Side-chain replacements in a nanobody modelled against a DUF4224 protein

The starting design was a nanobody that found no well-defined position on its target, a DUF4224 domain-containing protein from Alcaligenaceae. All structures and outcomes described here were predicted by computation, and none was checked in the laboratory.

Target sequence: MPETSILLKRPELEELTGTKQPLRMAAWLERRHWVYEPPERRGEIPKVSRQHFEDRMSGKSTTPRRSGPRVDFFLTS

Starting nanobody: QVQLVETGGGLVQAGGSLRLSCVASGGTFNFNVWGWFRQAPGKERDFVAGIMWKTGGTYYQDSVKGRFTISRDNAKNTVYLQMNSLKPEDTAVYYCKALRPSPDDDPDDIEVWGRGTLVTVSS

Modelled complex:
Amino acid sequence: MPETSILLKRPELEELTGTKQPLRMAAWLERRHWVYEPPERRGEIPKVSRQHFEDRMSGKSTTPRRSGPRVDFFLTS
Amino acid sequence: QVQLVETGGGLVQAGGSLRLSCVASGGTFNFNVWGWFRQAPGKERDFVAGIMWKTGGTYYQDSVKGRFTISRDNAKNTVYLQMNSLKPEDTAVYYCKALRPSPDDDPDDIEVWGRGTLVTVSS
């Protein structure tokens, strides 16, 4: 029975990206080709769906064929 | 230089259990994301389970959900994989991985792999 929000919570995103600063969180997500929405207001974290996060953690959201590294939460490049 | 060492592998009958350990040593342990991967002979390395060090969030490949449990012990800088109800298809070399994400472009994220430990499940 899921009791989690549809979006990642701040502590989860802080740990994933290694920073507490929302703009740096967004930069981390962008560099690794995550799907997210930028914050609408100052101080808000980027919006990352929990489903996308879980897909990336499980390896289901493998990157398309590109010269760059595969983008997942383990950063296997 | 941080090193990861896996232990706990071995031969076990189907239906049995094993507990793998991954111990980090030799440096500063600022790794946020830890996980287990496995590679069966002739196959690609597959994700098995992951854990967020601080928040404790856990994640599992569908084929191991309900059978495997990842956990950590902060005091020992150790991540565990409890493997229950083992099946022959779980036979593989199991690797531990730790990741320190970089919030900036420089330096890149830091990742460390262990050398692996063999798990063989016989019928």
């Amino acid at each position: 029975m899921p009791e989690t929000s549809i979006l990642l919570k701040r502590p989860e995103l802080e740990e994933l990206t290694g920073t507490k600063q929302p703009l740096r969180m967004a930069a981390w997500l962008e560099r690794r080709h995550w799907v997210y929405e930028p914050p609408e207001r100052r101080g808000e974290i980027p919006k990352v769906s929990r489903q996308h996060f879980e897909d990336r953690m499980s390896g289901k959201s493998t990157t398309p064929r590109r010269s760059g590294p595969r983008v997942d939460f383990f950063l296997t490049s | 230089q941080v090193q990861l060492v896996e232990t706990g592998g071995g031969l076990v009958q189907a239906g049995g259990s094993l507990r793998l350990s991954c111990v980090a040593s030799g440096g500063t342990f600022n790794f946020n994301v830890w996980g287990w991967f496995r590679q069966a002979p002739g196959k690609e390395r597959d994700f098995v389970a992951g854990i967020m060090w601080k928040t404790g969030g856990t994640y599992y490949q569908d084929s191991v959900k309900g059978r495997f449990t990842i956990s950590r012990d902060n005091a020992k800088n150790t991540v565990y994989l409890q493997m229950n109800s083992l099946k022959p298809e779980d036979t593989a070399v199991y690797y531990c991985k730790a990741l320190r994400p970089s919030p900036d472009d420089d330096p890149d994220d830091i990742e460390v792999w262990g050398r692996g430990t063999l798990v063989t499940v016989s019928s």

Residues were numbered sequentially along each chain, not by an antibody scheme. Each candidate was made from, and compared with, the best design so far, called the reference.

The first candidate combined V33T in the binding loop CDR1 with D109S in CDR3, and it ranked worse. Small hydroxyl-bearing side chains replaced a hydrophobic one and an acidic one, but neither design had a reliable placement from which to explain the result.

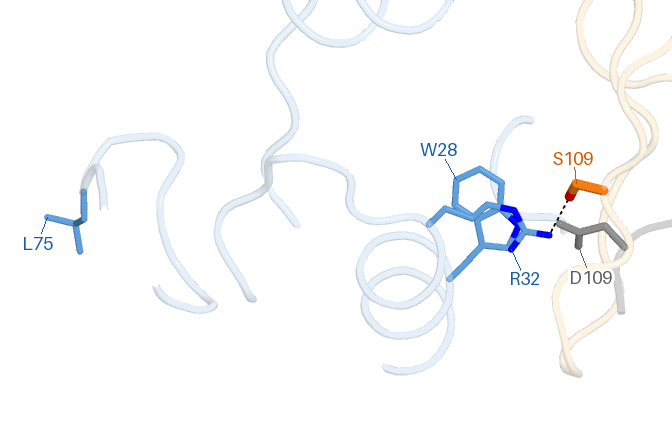
D109S near target Trp28, Arg32 and Leu75, with the old side chain in gray, the new one in orange and target residues in blue. Only one of the repeated predictions is pictured each time, with dashes for its possible hydrogen bonds; the text counts only contacts that most of the models share.

W53G in CDR2, together with P101W in CDR3, came out behind in the prediction. One loop gave up a bulky aromatic ring and another acquired one. The placement was still uncertain, and the starting design remained the reference.

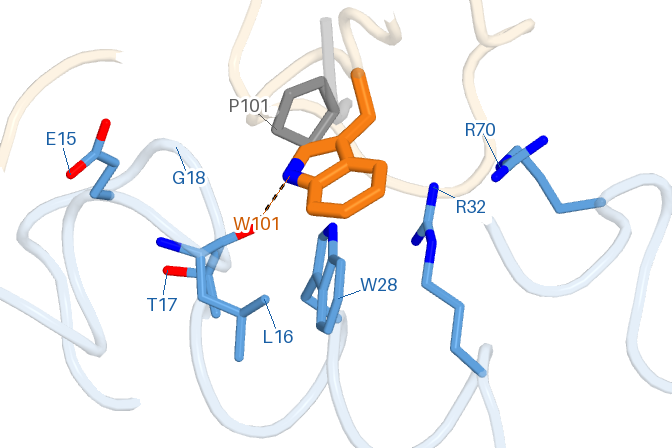
P101W with target Glu15, Leu16, Thr17, Trp28 and Arg32.

The single replacement D105P in CDR3 brought a large predicted gain and was carried forward. The nanobody now took up a defined position, with Pro105 against target Arg31. Proline both restricts the backbone and removes the aspartate's charge, and either effect could have helped the loop settle.

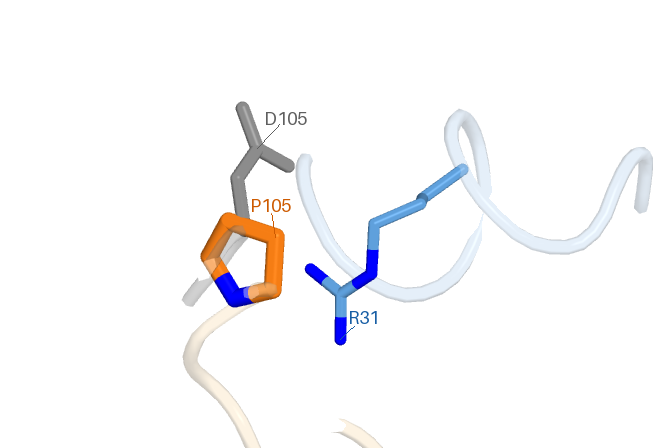
D105P beside target Arg31.

P101T, also in CDR3, ranked far worse than this new reference. Pro101 had rested against target Leu16, Thr17 and Trp28, whereas the threonine variant could not be reliably placed. The compact, nonpolar ring probably suited this largely hydrophobic patch, and it may also have shaped the loop.

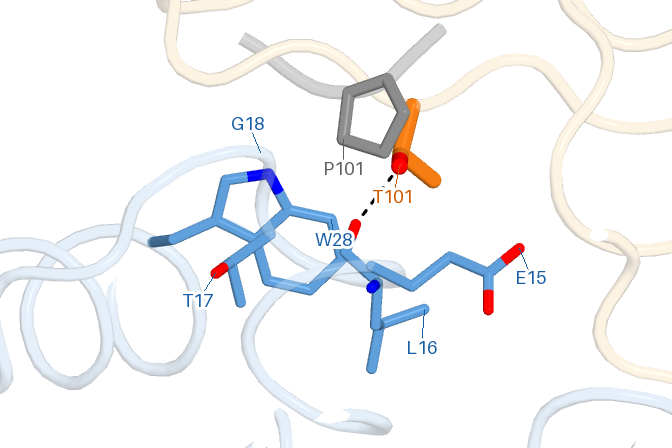
P101T with target Glu15, Leu16, Thr17, Gly18 and Trp28.

Pairing G35S in CDR1 with P103L in CDR3 produced a large predicted loss. Gly35 had only grazed target Phe73, while Pro103 had lain against Gly18, Thr19 and Arg24; neither new residue held a consistent contact. The nanobody shifted, its Val33 and Leu99 leaving target Phe74 as Leu99 moved onto Met57. Losing the proline may have reshaped CDR3, although the serine could also have contributed.

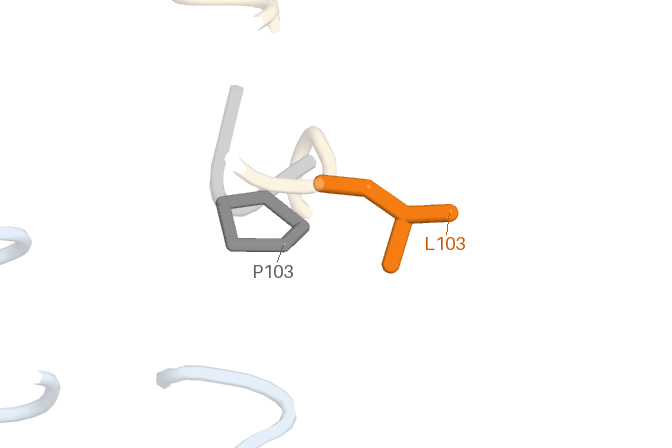
P103L, with the earlier binder laid onto the new pose and no target residue near enough to draw.

T55D in CDR2 with P103K in CDR3 fell far behind in the prediction. Thr55 had touched target Pro11 and Glu12 and hydrogen-bonded to Glu15, and Pro103 had sat beside Arg24. The variant had no dependable placement. Each replacement put a charge near like charges on the target, so repulsion at either site was plausible.

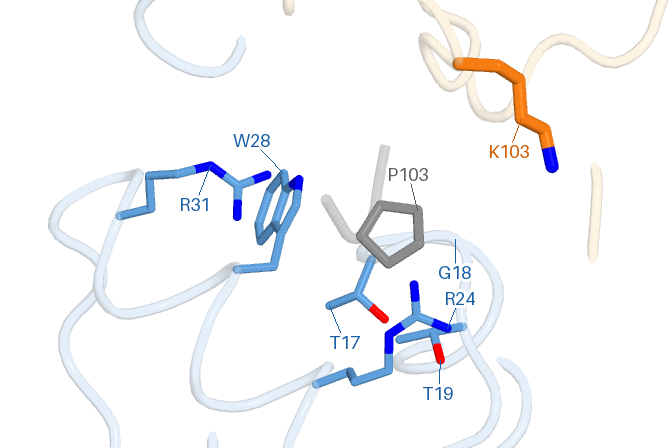
P103K laid onto the earlier design's pose, with target Gly18, Thr19, Arg24 and Arg31.

A candidate carrying Y59I in CDR2 and P101Y in CDR3 ranked far worse. Tyr59 had covered target Phe53, Glu54 and Met57, a helical surface suited to a broad aromatic ring. With that ring gone and a much larger residue in place of Pro101, no defined complex emerged, and the two effects could not be separated.

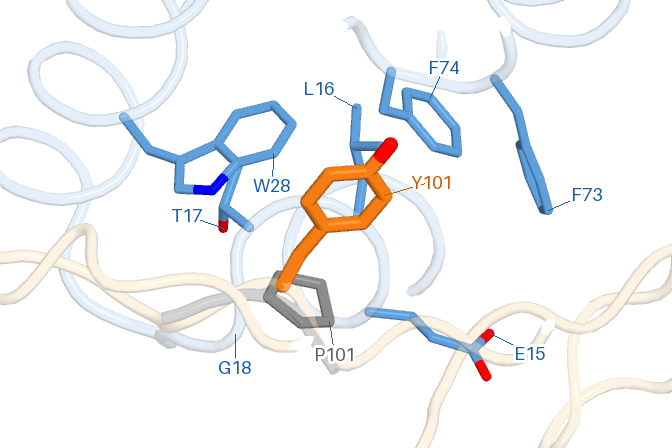
P101Y laid onto the earlier design's pose, with target Leu16, Thr17, Trp28, Phe73 and Phe74.

Y59V in CDR2 and L99K in CDR3 together gave a large predicted loss. Valine offered less surface than tyrosine to target Phe53 and Met57, and lysine brought a charge where Leu99 had met target Phe74. Either change could have undermined hydrophobic packing and left the nanobody without a clear position.

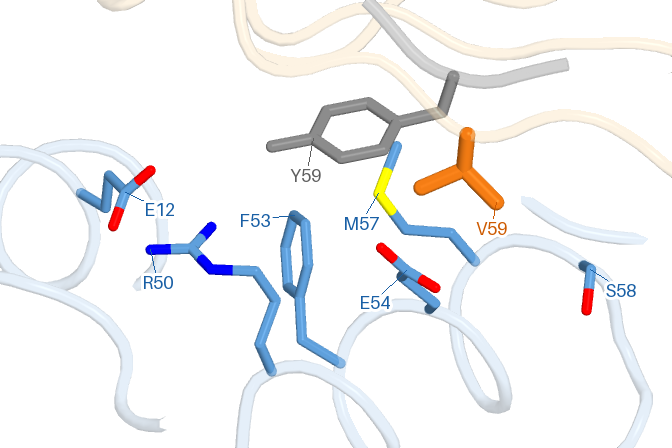
Y59V with target Arg50, Phe53, Glu54, Met57 and Ser58.

With D108G and D109Q in CDR3, the design came out far behind in the prediction. Asp108 had formed salt bridges with target Arg31 and Arg32, while Asp109 had paired with Arg32 and hydrogen-bonded to Trp28. Removing both acids left the placement unresolved, suggesting that this basic helix favored some negative charge opposite it.

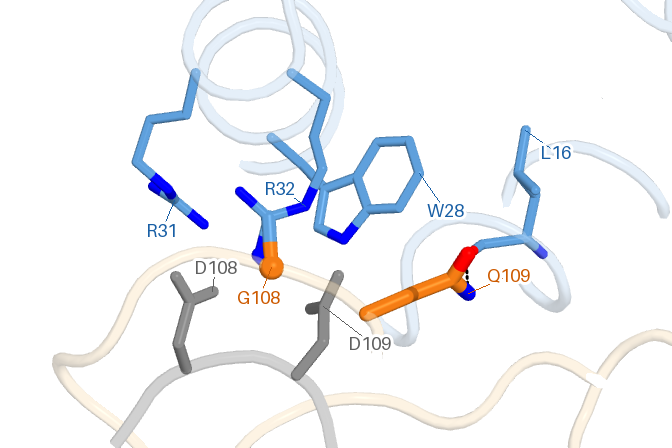
D108G and D109Q with target Leu16, Trp28, Arg31 and Arg32.

V33I in CDR1 with G57T in CDR2 ranked far better and became the reference. Val33 had contacted target Met57, Phe73 and Phe74, whereas Ile33 only brushed Glu15, Leu16 and Met57. Gly57 had lacked a regular partner, but Thr57 lay against target Glu12 and hydrogen-bonded to it. Binder Met52 gained contacts with Glu12 and Leu16, and the backbone hydrogen bond of binder Ser102 moved from Arg31 to Trp28, although Phe47 parted from target Met57 and Pro101 from Trp28. The threonine's new bond offered a likely explanation, but neither replacement was tested alone.

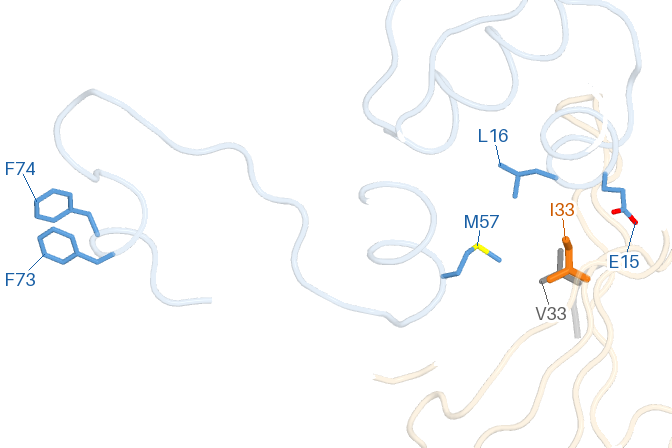
V33I with target Glu15, Leu16, Met57, Phe73 and Phe74.

M52L in CDR2 and D106G in CDR3 yielded a predicted gain, and both were kept. Leu52 retained the methionine's contacts with target Glu12, Glu15 and Phe53 but not with Leu16, and neither residue at position 106 engaged the target consistently. The contacts therefore did not explain the improvement.

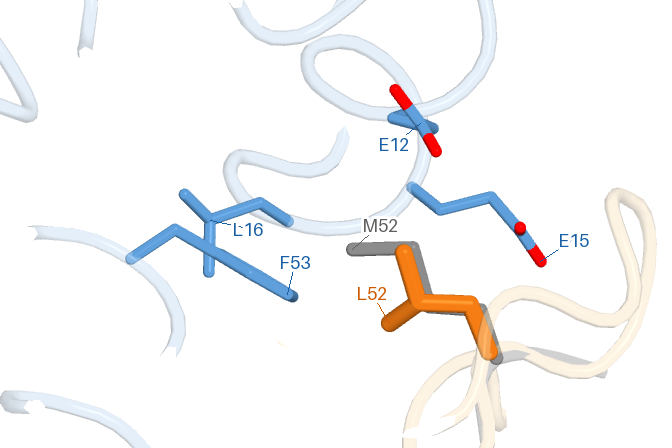
M52L with target Glu12, Glu15, Leu16 and Phe53.

Y59I, this time with D104W in CDR3, ranked worse. Ile59 still reached target Phe53 and Met57 and added Glu54, but the salt bridge from Asp104 to target Arg24 gave way to a glancing contact from tryptophan. The nanobody moved, gaining contacts with target Asp72 and Phe73 while its Pro103 lost a backbone hydrogen bond to Arg31. The added packing apparently did not make up for the lost charge pair, the lost tyrosine ring, or both.

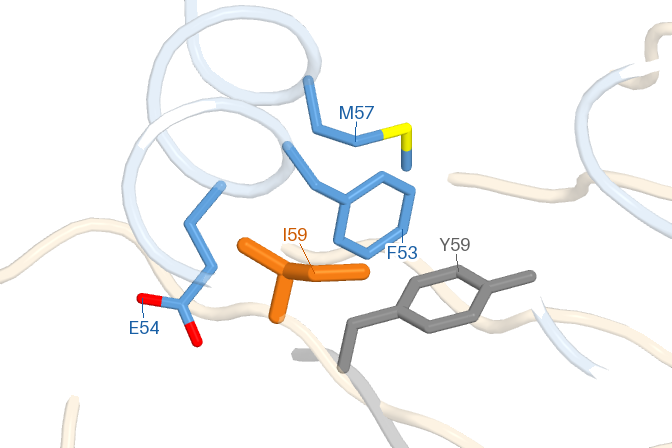
Y59I with target Phe53, Glu54 and Met57.

P105A in CDR3 left the ranking essentially unchanged, and the reference kept its proline. Alanine leaned on target Arg31 as proline had, though binder Ser102 lost a backbone hydrogen bond to Arg32. The earlier gain at this position thus probably owed more to removing aspartate than to stiffening the loop. Why an acid was unfavorable so near an arginine was not evident from the contacts.

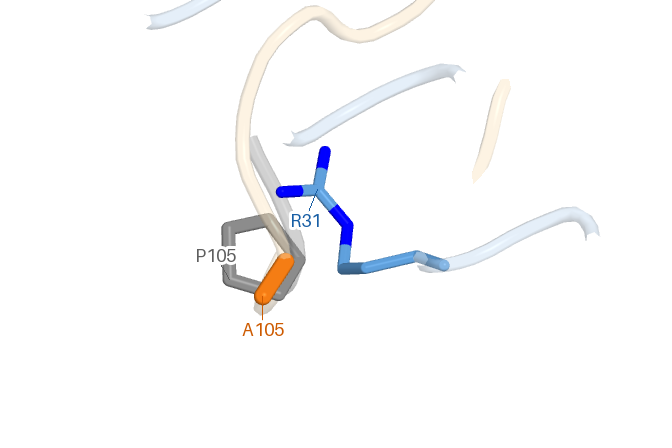
P105A beside target Arg31.

L52Q in CDR2 caused a large predicted loss. Leu52 had fitted against target Phe53, Glu12 and Glu15, but with glutamine the complex was no longer well defined. Since methionine and leucine were both accommodated, the site appeared to need a nonpolar side chain despite the neighboring acids.

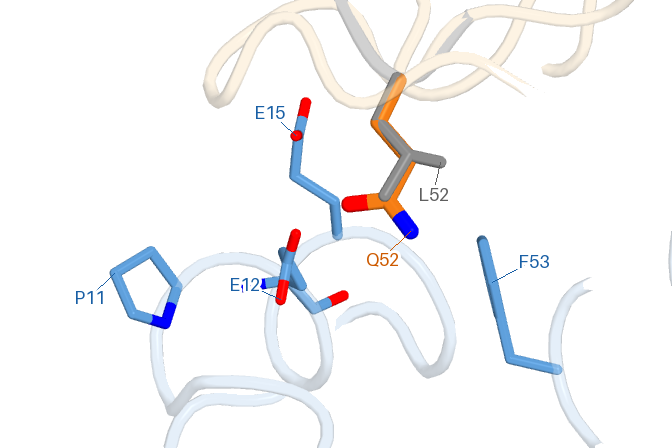
L52Q laid onto the earlier design's pose, with target Pro11, Glu12, Glu15 and Phe53.

P101W, now on its own, ranked far worse. Proline had touched target Leu16 and Thr17, while tryptophan reached Leu16, Trp28, Arg32 and Met57 in a shifted complex. Binder Asn32, Ile33 and Leu52 lost their respective contacts with Glu15, Leu16 and Glu12, as new ones formed with target Phe73 and Thr76. The large ring seemed to find room at the expense of the other loops.

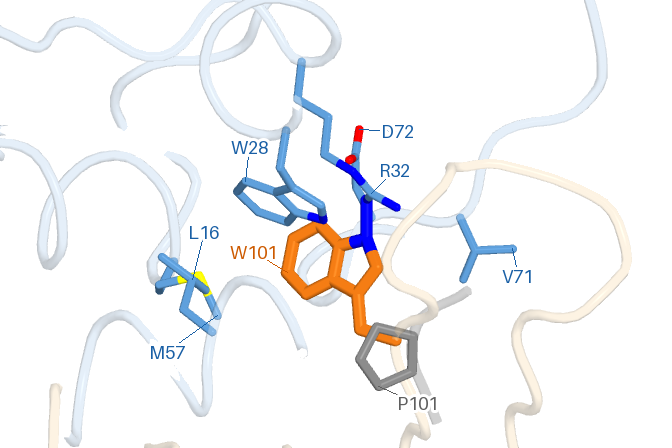
P101W, with the earlier binder laid onto the new pose, near target Leu16, Trp28, Arg32 and Met57.

I33F in CDR1 with K54R in CDR2 came out far behind in the prediction. Phe33 kept the isoleucine's contacts with target Leu16 and Met57 and added Phe74, while Arg54 preserved the lysine's packing and backbone hydrogen bond with Glu15. Binder Thr57 gained target Phe53, but Leu52 lost Glu12, and Pro101 lost Leu16 and Thr17. The phenyl ring may have displaced its neighbors, though a role for the arginine could not be excluded.

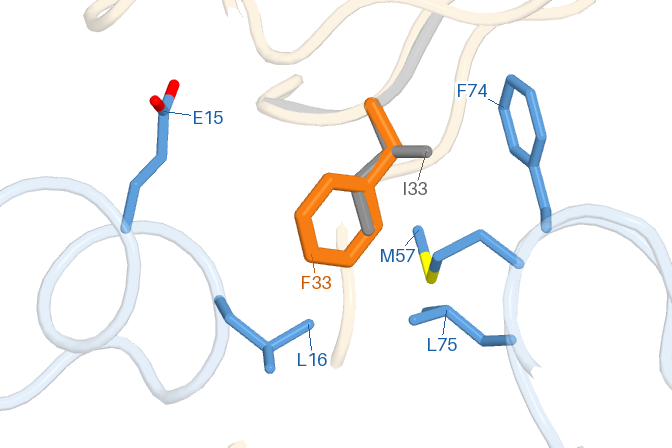
I33F, with the earlier binder laid onto the new pose, near target Glu15, Leu16, Met57 and Phe74.

The best design overall carried V33I, M52L, G57T, D105P and D106G. It ranked far better than the start and had a confidently predicted interface.

Final nanobody: QVQLVETGGGLVQAGGSLRLSCVASGGTFNFNIWGWFRQAPGKERDFVAGILWKTGTTYYQDSVKGRFTISRDNAKNTVYLQMNSLKPEDTAVYYCKALRPSPDPGPDDIEVWGRGTLVTVSS

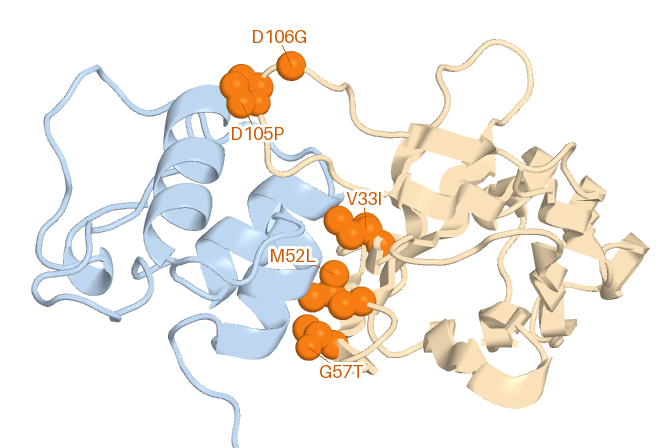
The final complex, with the target in pale blue, the binder in pale orange and side chains that differ from the start as orange spheres.

Taken together, the predictions favored a hydrophobic center with polar contacts around it. Binder positions 33 and 52 were best served by medium-sized aliphatic residues which, with the aromatic Tyr59, covered target Leu16, Phe53 and Met57. Beside them, binder Asn32, Thr55, Thr57 and the CDR2 backbone supplied hydrogen bonds to target Glu15 or Glu12. In CDR3, the preferred residues were prolines at 101 and 103 against the target stretch from Leu16 to Thr19, a small uncharged residue at 105, and acids at 104 and 109 facing target Arg24 and Arg32. The predictions most clearly disfavored replacing Pro101, making position 52 polar or keeping aspartate at 105. On the weaker evidence of paired replacements, they also argued against an aromatic ring at 33, a smaller residue at 59, like charges across the interface, and removing the acids that faced the target's arginines.